The target is a dTTP/UTP pyrophosphatase from Bacillota.

Target sequence: MKIILASNSPRRKELLQQVGIDFEVQAANVEEVTDKTKPDEVVVDLSLLKAKAIADKNPGRVVLAADTVVAYDGKILGKPKDEKDAFLMLSRLSGNTHQVYTGVAIVDETGNINTFAECTEVVMYENSPELIKKYIATGEPMDKAGAYGIQGKGAVLVKEIKGDYNNVVGLPLAKVYRSL

Starting nanobody, numbered sequentially along the chain: QVQLQESGGGLVQAGGSLRLSCAASGRTISIYSMGWFRKAPGKEREFVAAILSSSGSTYYADSVKGRFAFSRDNAKNTVYLQMNSLKPEDTAVYYCVAILGPLISVKSEGQYDYWGQGTQVTVSS

Predicted complex (target, then binder):
Amino acid sequence: MKIILASNSPRRKELLQQVGIDFEVQAANVEEVTDKTKPDEVVVDLSLLKAKAIADKNPGRVVLAADTVVAYDGKILGKPKDEKDAFLMLSRLSGNTHQVYTGVAIVDETGNINTFAECTEVVMYENSPELIKKYIATGEPMDKAGAYGIQGKGAVLVKEIKGDYNNVVGLPLAKVYRSL
Amino acid sequence: QVQLQESGGGLVQAGGSLRLSCAASGRTISIYSMGWFRKAPGKEREFVAAILSSSGSTYYADSVKGRFAFSRDNAKNTVYLQMNSLKPEDTAVYYCVAILGPLISVKSEGQYDYWGQGTQVTVSS
Repeated sequence: MKIILASNSPRRKELLQQVGIDFEVQAANVEEVTDKTKPDEVVVDLSLLKAKAIADKNPGRVVLAADTVVAYDGKILGKPKDEKDAFLMLSRLSGNTHQVYTGVAIVDETGNINTFAECTEVVMYENSPELIKKYIATGEPMDKAGAYGIQGKGAVLVKEIKGDYNNVVGLPLAKVYRSL
Repeated sequence: QVQLQESGGGLVQAGGSLRLSCAASGRTISIYSMGWFRKAPGKEREFVAAILSSSGSTYYADSVKGRFAFSRDNAKNTVYLQMNSLKPEDTAVYYCVAILGPLISVKSEGQYDYWGQGTQVTVSS
């Protein structure tokens, strides 16, 4: 059965394709803002907001939505505003451990809702200002929470992880698969 | 860089009204999401209201919803918090806050990069 992916994320599309899930894309045109403050609650609420928006337009269809944030030092780090902000974000994460939270919302054919959040710890190398500037110059940081992508050129910044790698990429793929 | 200056605080009787102003300088407020936080004696700093740059949507703490109204005047580079039906528990220092770019969690004070100095509001019984 073909599901609806409520995301334009190329990484989420690639992950679903990797495991043979048949899907079509319908991006939710909703303002992605929440009154939650805890990272696990934030990503669940935002995922649910997107999933409901698409499910309302598509009765009887399975809808999958997700949302990813980086959490460090009591702050949620979104996408960088500009290259200066990307440099500040990556400098803060450099040599430190942060958490990546991805929330998932699944609306089934009958309208029942399943939500969860997955947390992965990420440890970065001490990354020199020169390496960080070189990475930012690729443009890769600008559409990613925390200003980096573990799957792409940002792989060189990361020392190790504890948890689900695909969660850091943008979707806790095995758990999602088992929930469909 | 935006700089924020609050005004309009003062002493008011319970049931009364005040309008707080936050004048911005250095940059136009139209590109910023703006908010108000307050700090009462012996309490943690708490969210009051926010207005998003992208949509103009407003968000309010449950304790002030229906009583407070947040608005923006781009021509004057100023935002306003109209506070009606004031209660003694509204007594606090009120801070105007701003962020350039995406705002994800409106109630998280760590999301806001720019803070004014605060203005005192005192509501007497």

Every structure and binding effect described here is a computer prediction, not a measurement.

## Variant 1: S105T

How does S105T, in the binder's CDR3, compare with the starting design, the first reference?

Prediction: It scores below the reference. Ser105 hydrogen-bonds to the backbone of target Lys36, whereas the threonine variant cannot be placed reliably on the target. Threonine keeps the hydroxyl but adds a methyl group, which may be hard to fit beside this target loop.

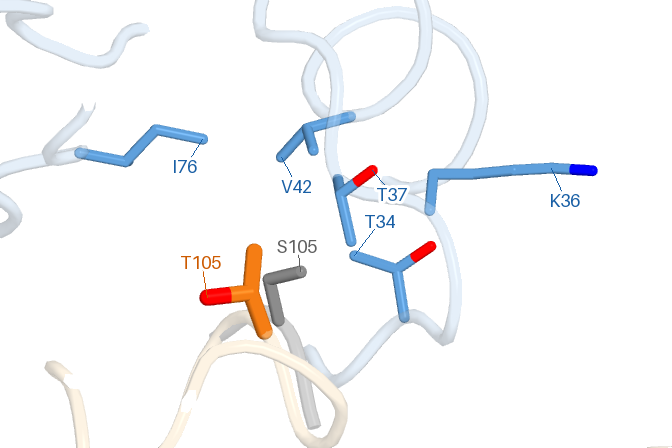
S105T near target Lys36, Thr37 and Val42, with the old side chain in gray, the new one in orange and target residues in blue. Each close-up shows one of several predicted models, with close polar atoms joined by dashes; the text goes by what most predictions agree on, which may be fewer bonds.

## Variant 2: L52Y

What does L52Y do in CDR2?

Prediction: The variant scores far below the reference. Binder Leu52 rests against target Glu31 and Val33, and with tyrosine no dependable binding mode emerges. The longer, rigid aromatic side chain probably fits this loop surface less well than leucine.

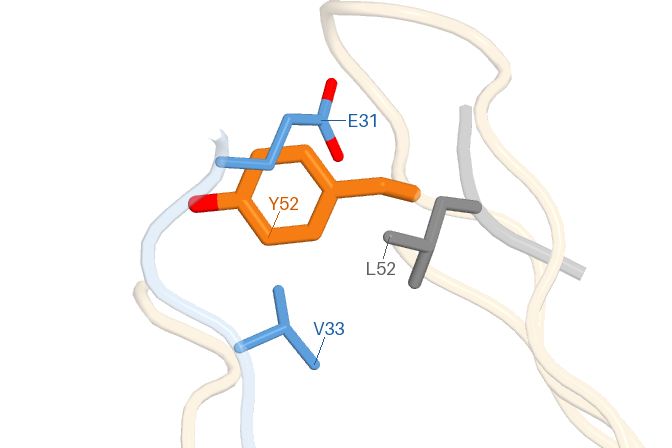
L52Y beside target Glu31 and Val33.

## Variant 3: S54L

How does S54L, also in CDR2, fare?

Prediction: It scores about level with the reference, which is kept. Binder Ser54 hydrogen-bonds to target Glu31, while leucine makes no lasting contact. That bond seems dispensable, perhaps because binder Ser55 and Ser57 also offer hydroxyls to the same carboxylate.

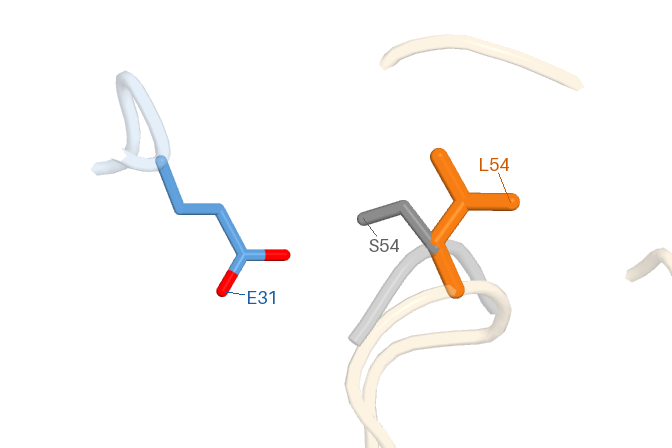
S54L with target Glu31.

## Variant 4: S33D

What follows from S33D in CDR1?

Prediction: This variant scores far above the reference and takes its place. Binder Ser33 has no stable partner, but aspartate forms a salt bridge with Lys81 in a target loop. Elsewhere on the binder, the Ile31 backbone gains a hydrogen bond to that lysine, Tyr59 gains one to target Glu31, and Pro102 settles against target Lys79. Pairing the opposite charges probably anchors CDR1 and helps seat the neighbouring loops.

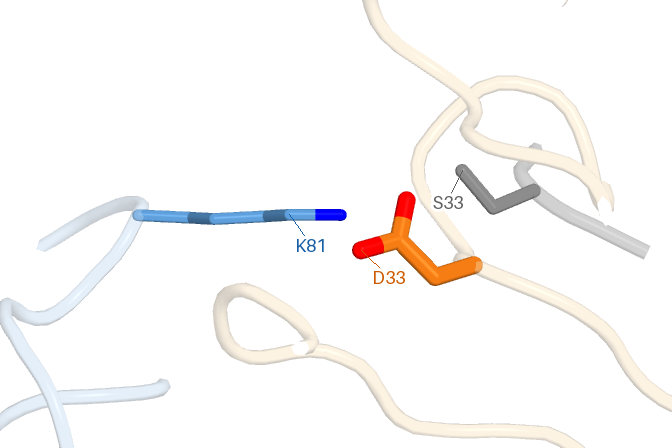
S33D with target Lys81.

## Variant 5: G101W

With S33D in the reference, how does G101W in CDR3 compare?

Prediction: It scores below the reference. Binder Gly101 makes a backbone hydrogen bond to Asp85 on a target helix. Tryptophan also bonds to Asp85 and lies against it and target Lys75, Leu77, Met89 and Arg92, but binder Pro102 comes away from target Lys79. The broader contact brings no net gain, possibly because the large ring shifts the loop.

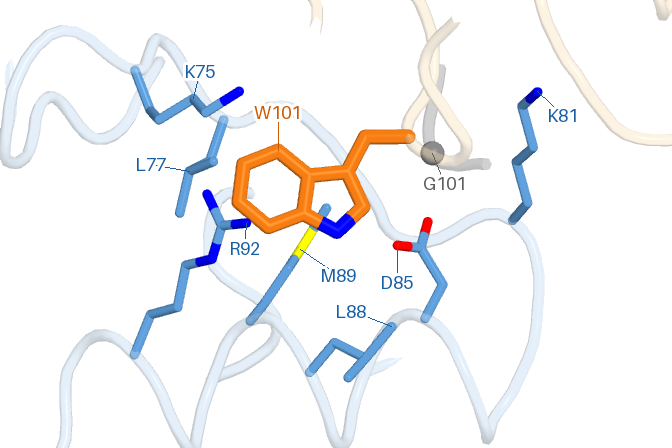
G101W among target Lys75, Leu77, Asp85, Met89 and Arg92.

## Variant 6: S57E + I104G

What happens when S57E in CDR2 is combined with I104G in CDR3?

Prediction: The pair scores far below the reference, and no convincing complex forms. In the reference, binder Ser57 hydrogen-bonds to target Glu31, and binder Ile104 pairs backbone to backbone with target Thr34. A glutamate could repel Glu31, and a glycine could loosen the paired segment, but their separate effects are unknown.

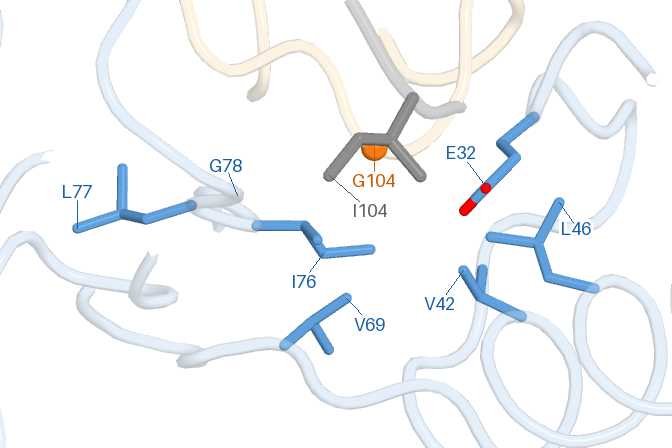
I104G laid onto the reference's pose, near target Val42, Leu46, Val69 and Ile76.

## Variant 7: K107G + Q111Y

How do two CDR3 swaps, K107G + Q111Y, fare together?

Prediction: They score far below the reference. Binder Lys107 lies against target Asp35 and forms a salt bridge with it. Binder Gln111 grips a target strand, hydrogen-bonding through its own backbone to Lys75 and through its side chain to the backbone of Ile76, which it also leans on. The variant's placement is uncertain, and this comparison cannot divide the blame between the swaps.

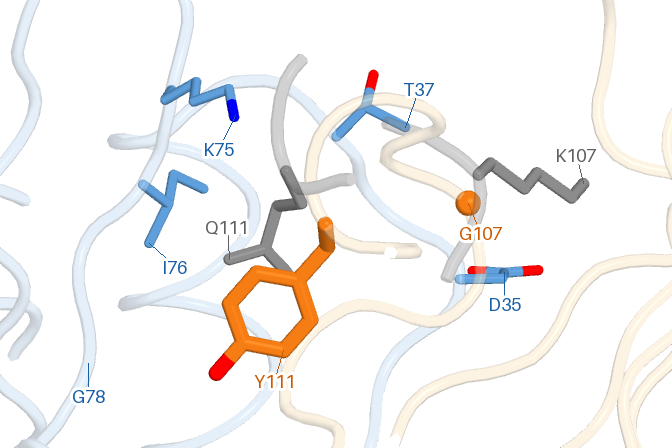
K107G + Q111Y with target Asp35, Thr37, Lys75 and Ile76.

## Variant 8: Q111W

Where does Q111W rank?

Prediction: Its score falls far below the reference's, with no reliable binding mode. The slim amide of binder Gln111 can reach the backbone of target Ile76. Tryptophan's bulky ring is probably unable to reproduce that fit against the strand.

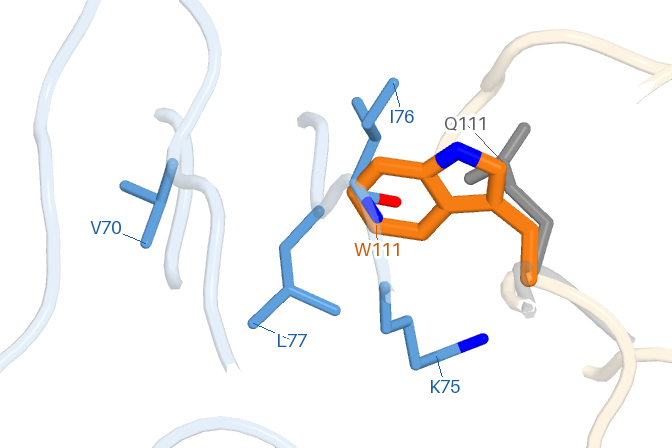
Q111W laid onto the reference's pose, beside target Lys75, Ile76 and Leu77.

## Variant 9: Q111Y

What does Q111Y do on its own?

Prediction: It too scores far below the reference and leaves the binder's position unresolved. Tyrosine has a hydroxyl, but at the end of a rigid ring it is probably misplaced for the bond glutamine makes to target Ile76. This swap alone is enough for a drop like that of variant 7, so the effect of K107G remains open.

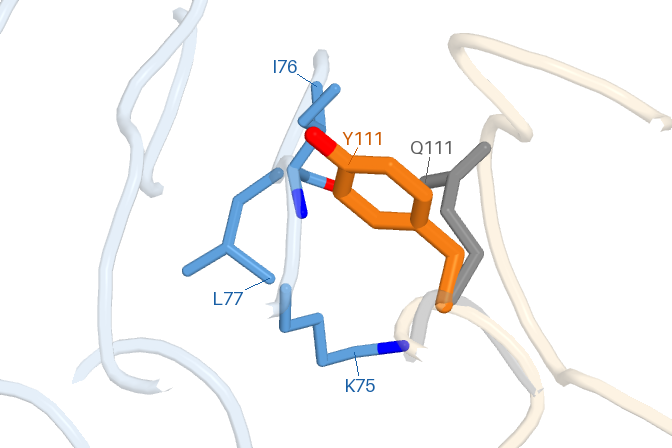
Q111Y laid onto the reference's pose, beside target Lys75, Ile76 and Leu77.

## Variant 10: I99Q

How does I99Q, near the start of CDR3, compare?

Prediction: The variant scores below the reference. Neither the reference's Ile99 nor the new glutamine holds a steady target contact, yet binder Ile31 loses its bond to target Lys81 and binder Pro102 leaves target Lys79. The hydrophobic isoleucine may support the binder's loops from within.

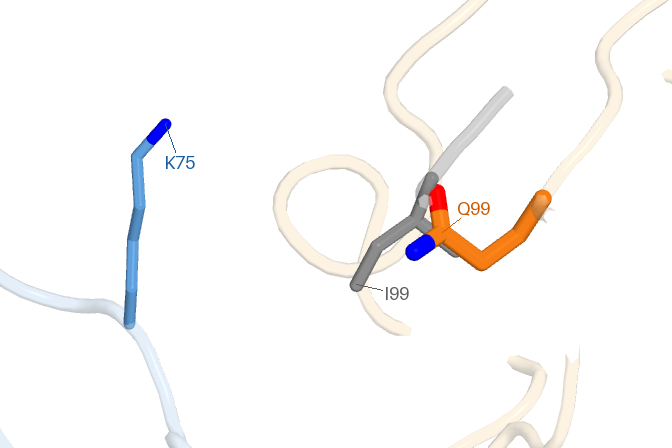
I99Q near target Lys75.

## Variant 11: I99D

And what of I99D at the same position?

Prediction: It scores far below the reference. Aspartate gains a salt bridge to target Lys81, while binder Leu52 and Val106 pick up contacts with target Glu31 and Val33, respectively. However, binder Ile31 and Pro102 lose the same contacts as with glutamine. Both polar replacements may remove internal support, and this one may also compete with binder Asp33 for the lysine.

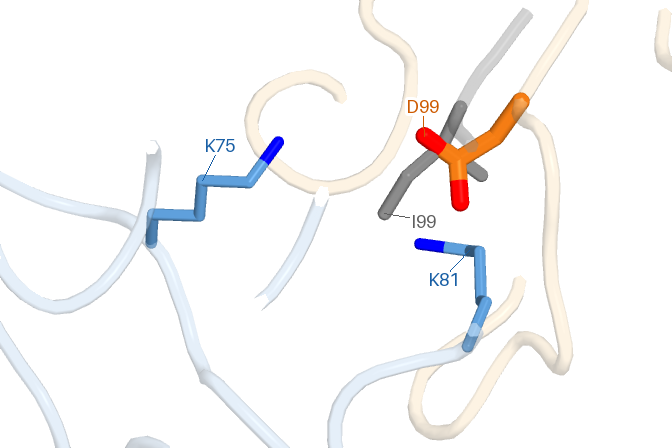
I99D with target Lys75 and Lys81.

## Variant 12: D113W

What is the effect of D113W, late in CDR3?

Prediction: The swap scores far below the reference. Binder Asp113 forms salt bridges with target Lys75 and Arg92, whereas tryptophan only rests on target Leu77 and Arg92. Binder Lys107 also loses its bridge to target Asp35, and binder Pro102 its contact with target Lys79. This basic patch appears to suit a negative charge better than a large neutral ring.

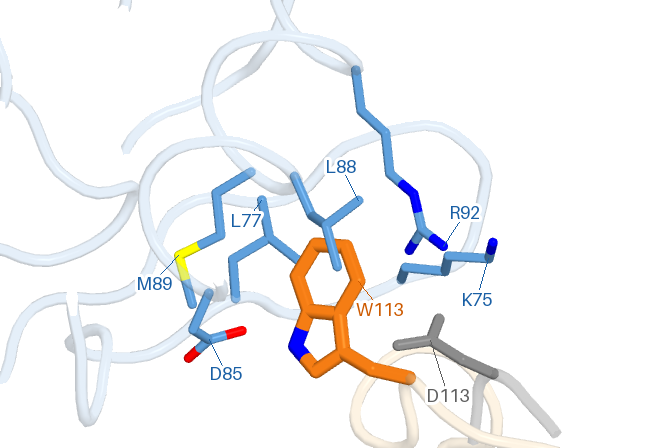
D113W with target Lys75, Leu77 and Arg92.

## Variant 13: S105T

How does S105T fare now that the reference carries S33D?

Prediction: It scores far below the reference. This time the complex is resolved, and threonine touches target Val42 in place of serine's hydrogen bond to the backbone of target Lys36. Binder Leu52 gains contact with target Glu31, but binder Ile31, Pro102 and Ser108 lose hold of target Lys81, Lys79 and Thr37, respectively. Both tests suggest that the added methyl disturbs a close fit.

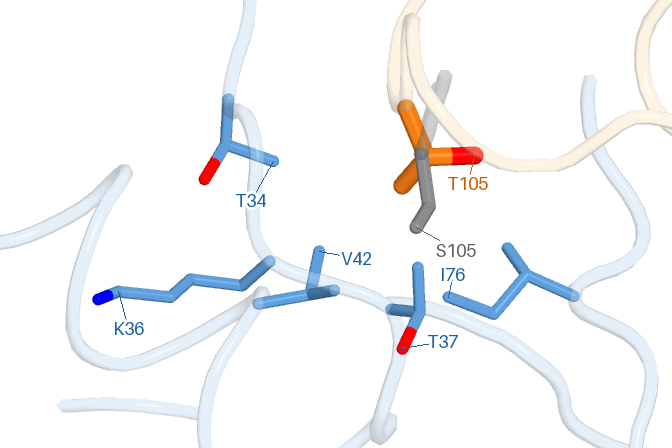
S105T with target Lys36, Thr37 and Val42.

## Variant 14: S55N

What does S55N change in CDR2?

Prediction: The score comes in below the reference's. Serine and asparagine both hydrogen-bond to target Glu31, so the contacts do not explain the difference.

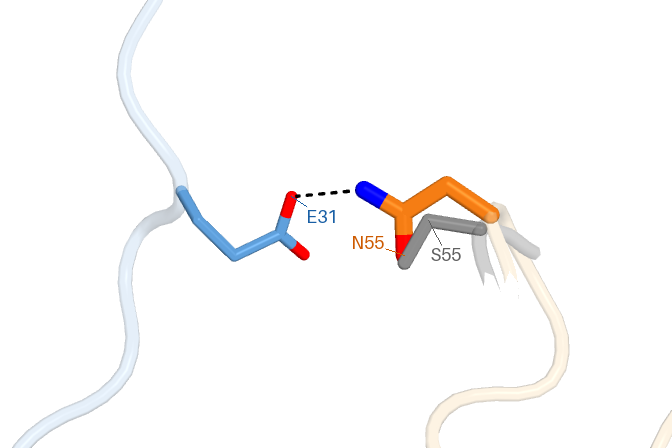
S55N with target Glu31.

## Variant 15: L100G

How does L100G in CDR3 compare?

Prediction: It scores above the reference and is carried forward alongside S33D. Binder Leu100 makes a backbone hydrogen bond to target Lys81 and presses against Lys84 and Asp85 on the target helix. Glycine only grazes Lys81, and binder Lys107 loses its salt bridge to target Asp35. These losses do not account for the gain. Possibly a greasy leucine is poorly matched to the charged surface, or glycine lets the loop relax.

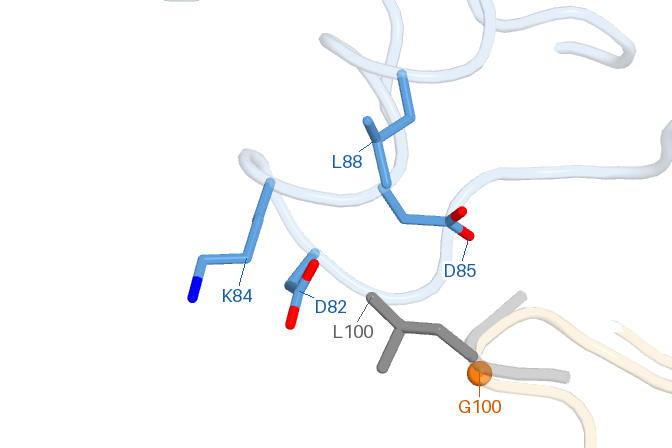
L100G near target Asp82, Lys84, Asp85 and Leu88.

## Variant 16: I104M

With S33D + L100G as the reference, where does I104M land?

Prediction: It lands below the reference. Methionine keeps the backbone pairing with target Thr34 and reaches the hydrophobic target residues Leu46 and Val69. Binder Arg27 gains a salt bridge to target Asp82, and binder Gly101 a backbone bond to target Asp85. However, binder Asp113 now sits close to the like-charged Asp85, and binder Val106 leaves target Asp35. That repulsion, or the loss of isoleucine's branched shape, may outweigh the gains.

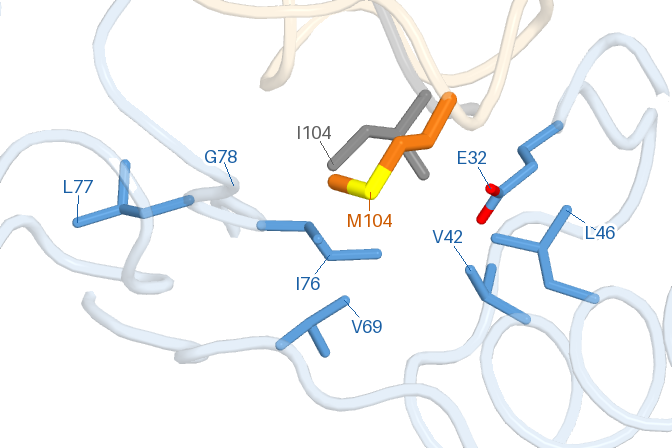
I104M with target Val42, Leu46, Val69 and Ile76.

## Variant 17: P102K + V106L

What comes of P102K + V106L, both in CDR3?

Prediction: Together they score above the reference and are kept. Binder Pro102 only brushes target Lys79, and lysine is similarly light against target Lys79 and Lys81. Binder Leu106 retains valine's backbone bond to target Thr34 but shifts its packing from target Asp35 to Val33 and Thr34, plausibly a better setting for a hydrophobic side chain. Binder Ser53 gains a hydrogen bond to target Lys81, and binder Asp113 a salt bridge to target Arg92. Neither swap is tested alone, so the credit belongs to the pair.

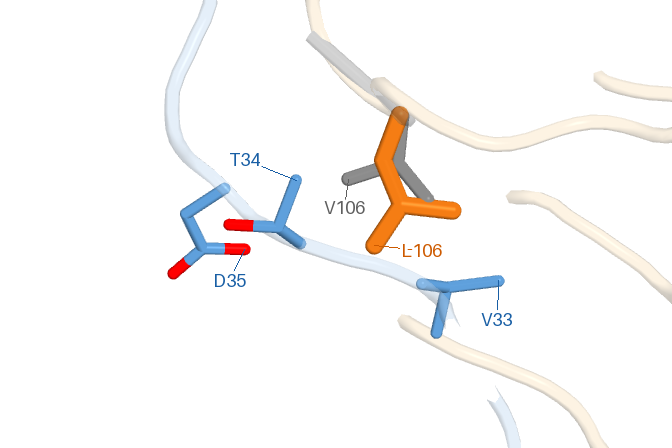
V106L with target Val33, Thr34 and Asp35.

## Variant 18: Q111Y

How does Q111Y fare in this updated reference?

Prediction: It scores far below the reference. Tyrosine still lies against target Ile76, but the hydrogen bonds that glutamine makes to target Lys75 and the Ile76 backbone are gone. As with the earlier aromatic swaps here, a ring seems unable to replace that polar grip on the strand.

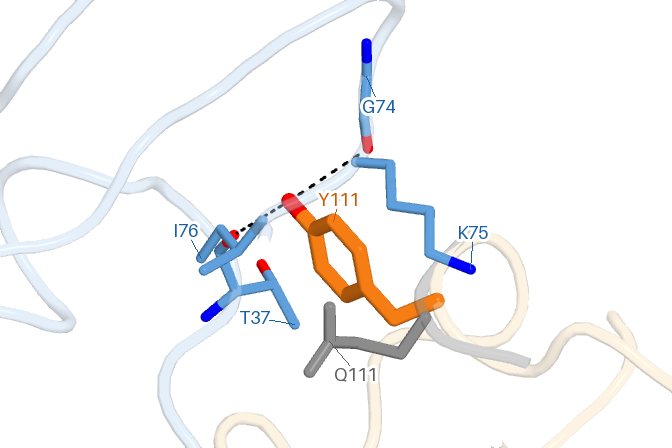
Q111Y with target Gly74, Lys75 and Ile76.

## The final design

The best design is variant 17, which carries S33D + L100G + P102K + V106L. It scores far above the starting nanobody, and its interface is predicted with confidence.

Final sequence: QVQLQESGGGLVQAGGSLRLSCAASGRTISIYDMGWFRKAPGKEREFVAAILSSSGSTYYADSVKGRFAFSRDNAKNTVYLQMNSLKPEDTAVYYCVAIGGKLISLKSEGQYDYWGQGTQVTVSS

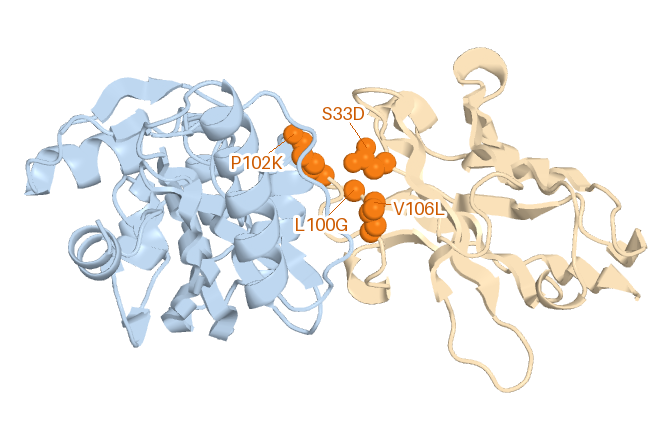
The whole final complex, with the target in pale blue, the binder in pale orange and the side chains that differ from the start as orange spheres.

## What this target wants

The predictions favor acidic binder residues facing the target's basic ones: Asp33 against target Lys81, and Asp113 against target Lys75 and Arg92. Placement matters, since an added aspartate at binder position 99 also reaches Lys81 yet scores far lower.

Along the target loop from Glu31 to Thr37, they favor hydroxyls at binder Ser55, Ser57 and Tyr59 for target Glu31, and aliphatic side chains at binder Leu52 and Leu106 for target Val33. Binder Ile104 and Leu106 pair with the backbone of target Thr34, while the small Ser105 bonds to that of target Lys36. At the target strand carrying Lys75 and Ile76, binder Gln111 is preferred over either aromatic residue tried.

The predictions also favor keeping isoleucine at binder position 99 and using glycine at 100, while position 54 tolerates leucine. They weigh against large rings at binder positions 52, 101, 111 and 113, polar replacements at 99, and even the modest swaps S55N, I104M and S105T. On this target, well-placed charges and hydrogen bonds appear to do more for predicted binding than extra bulk.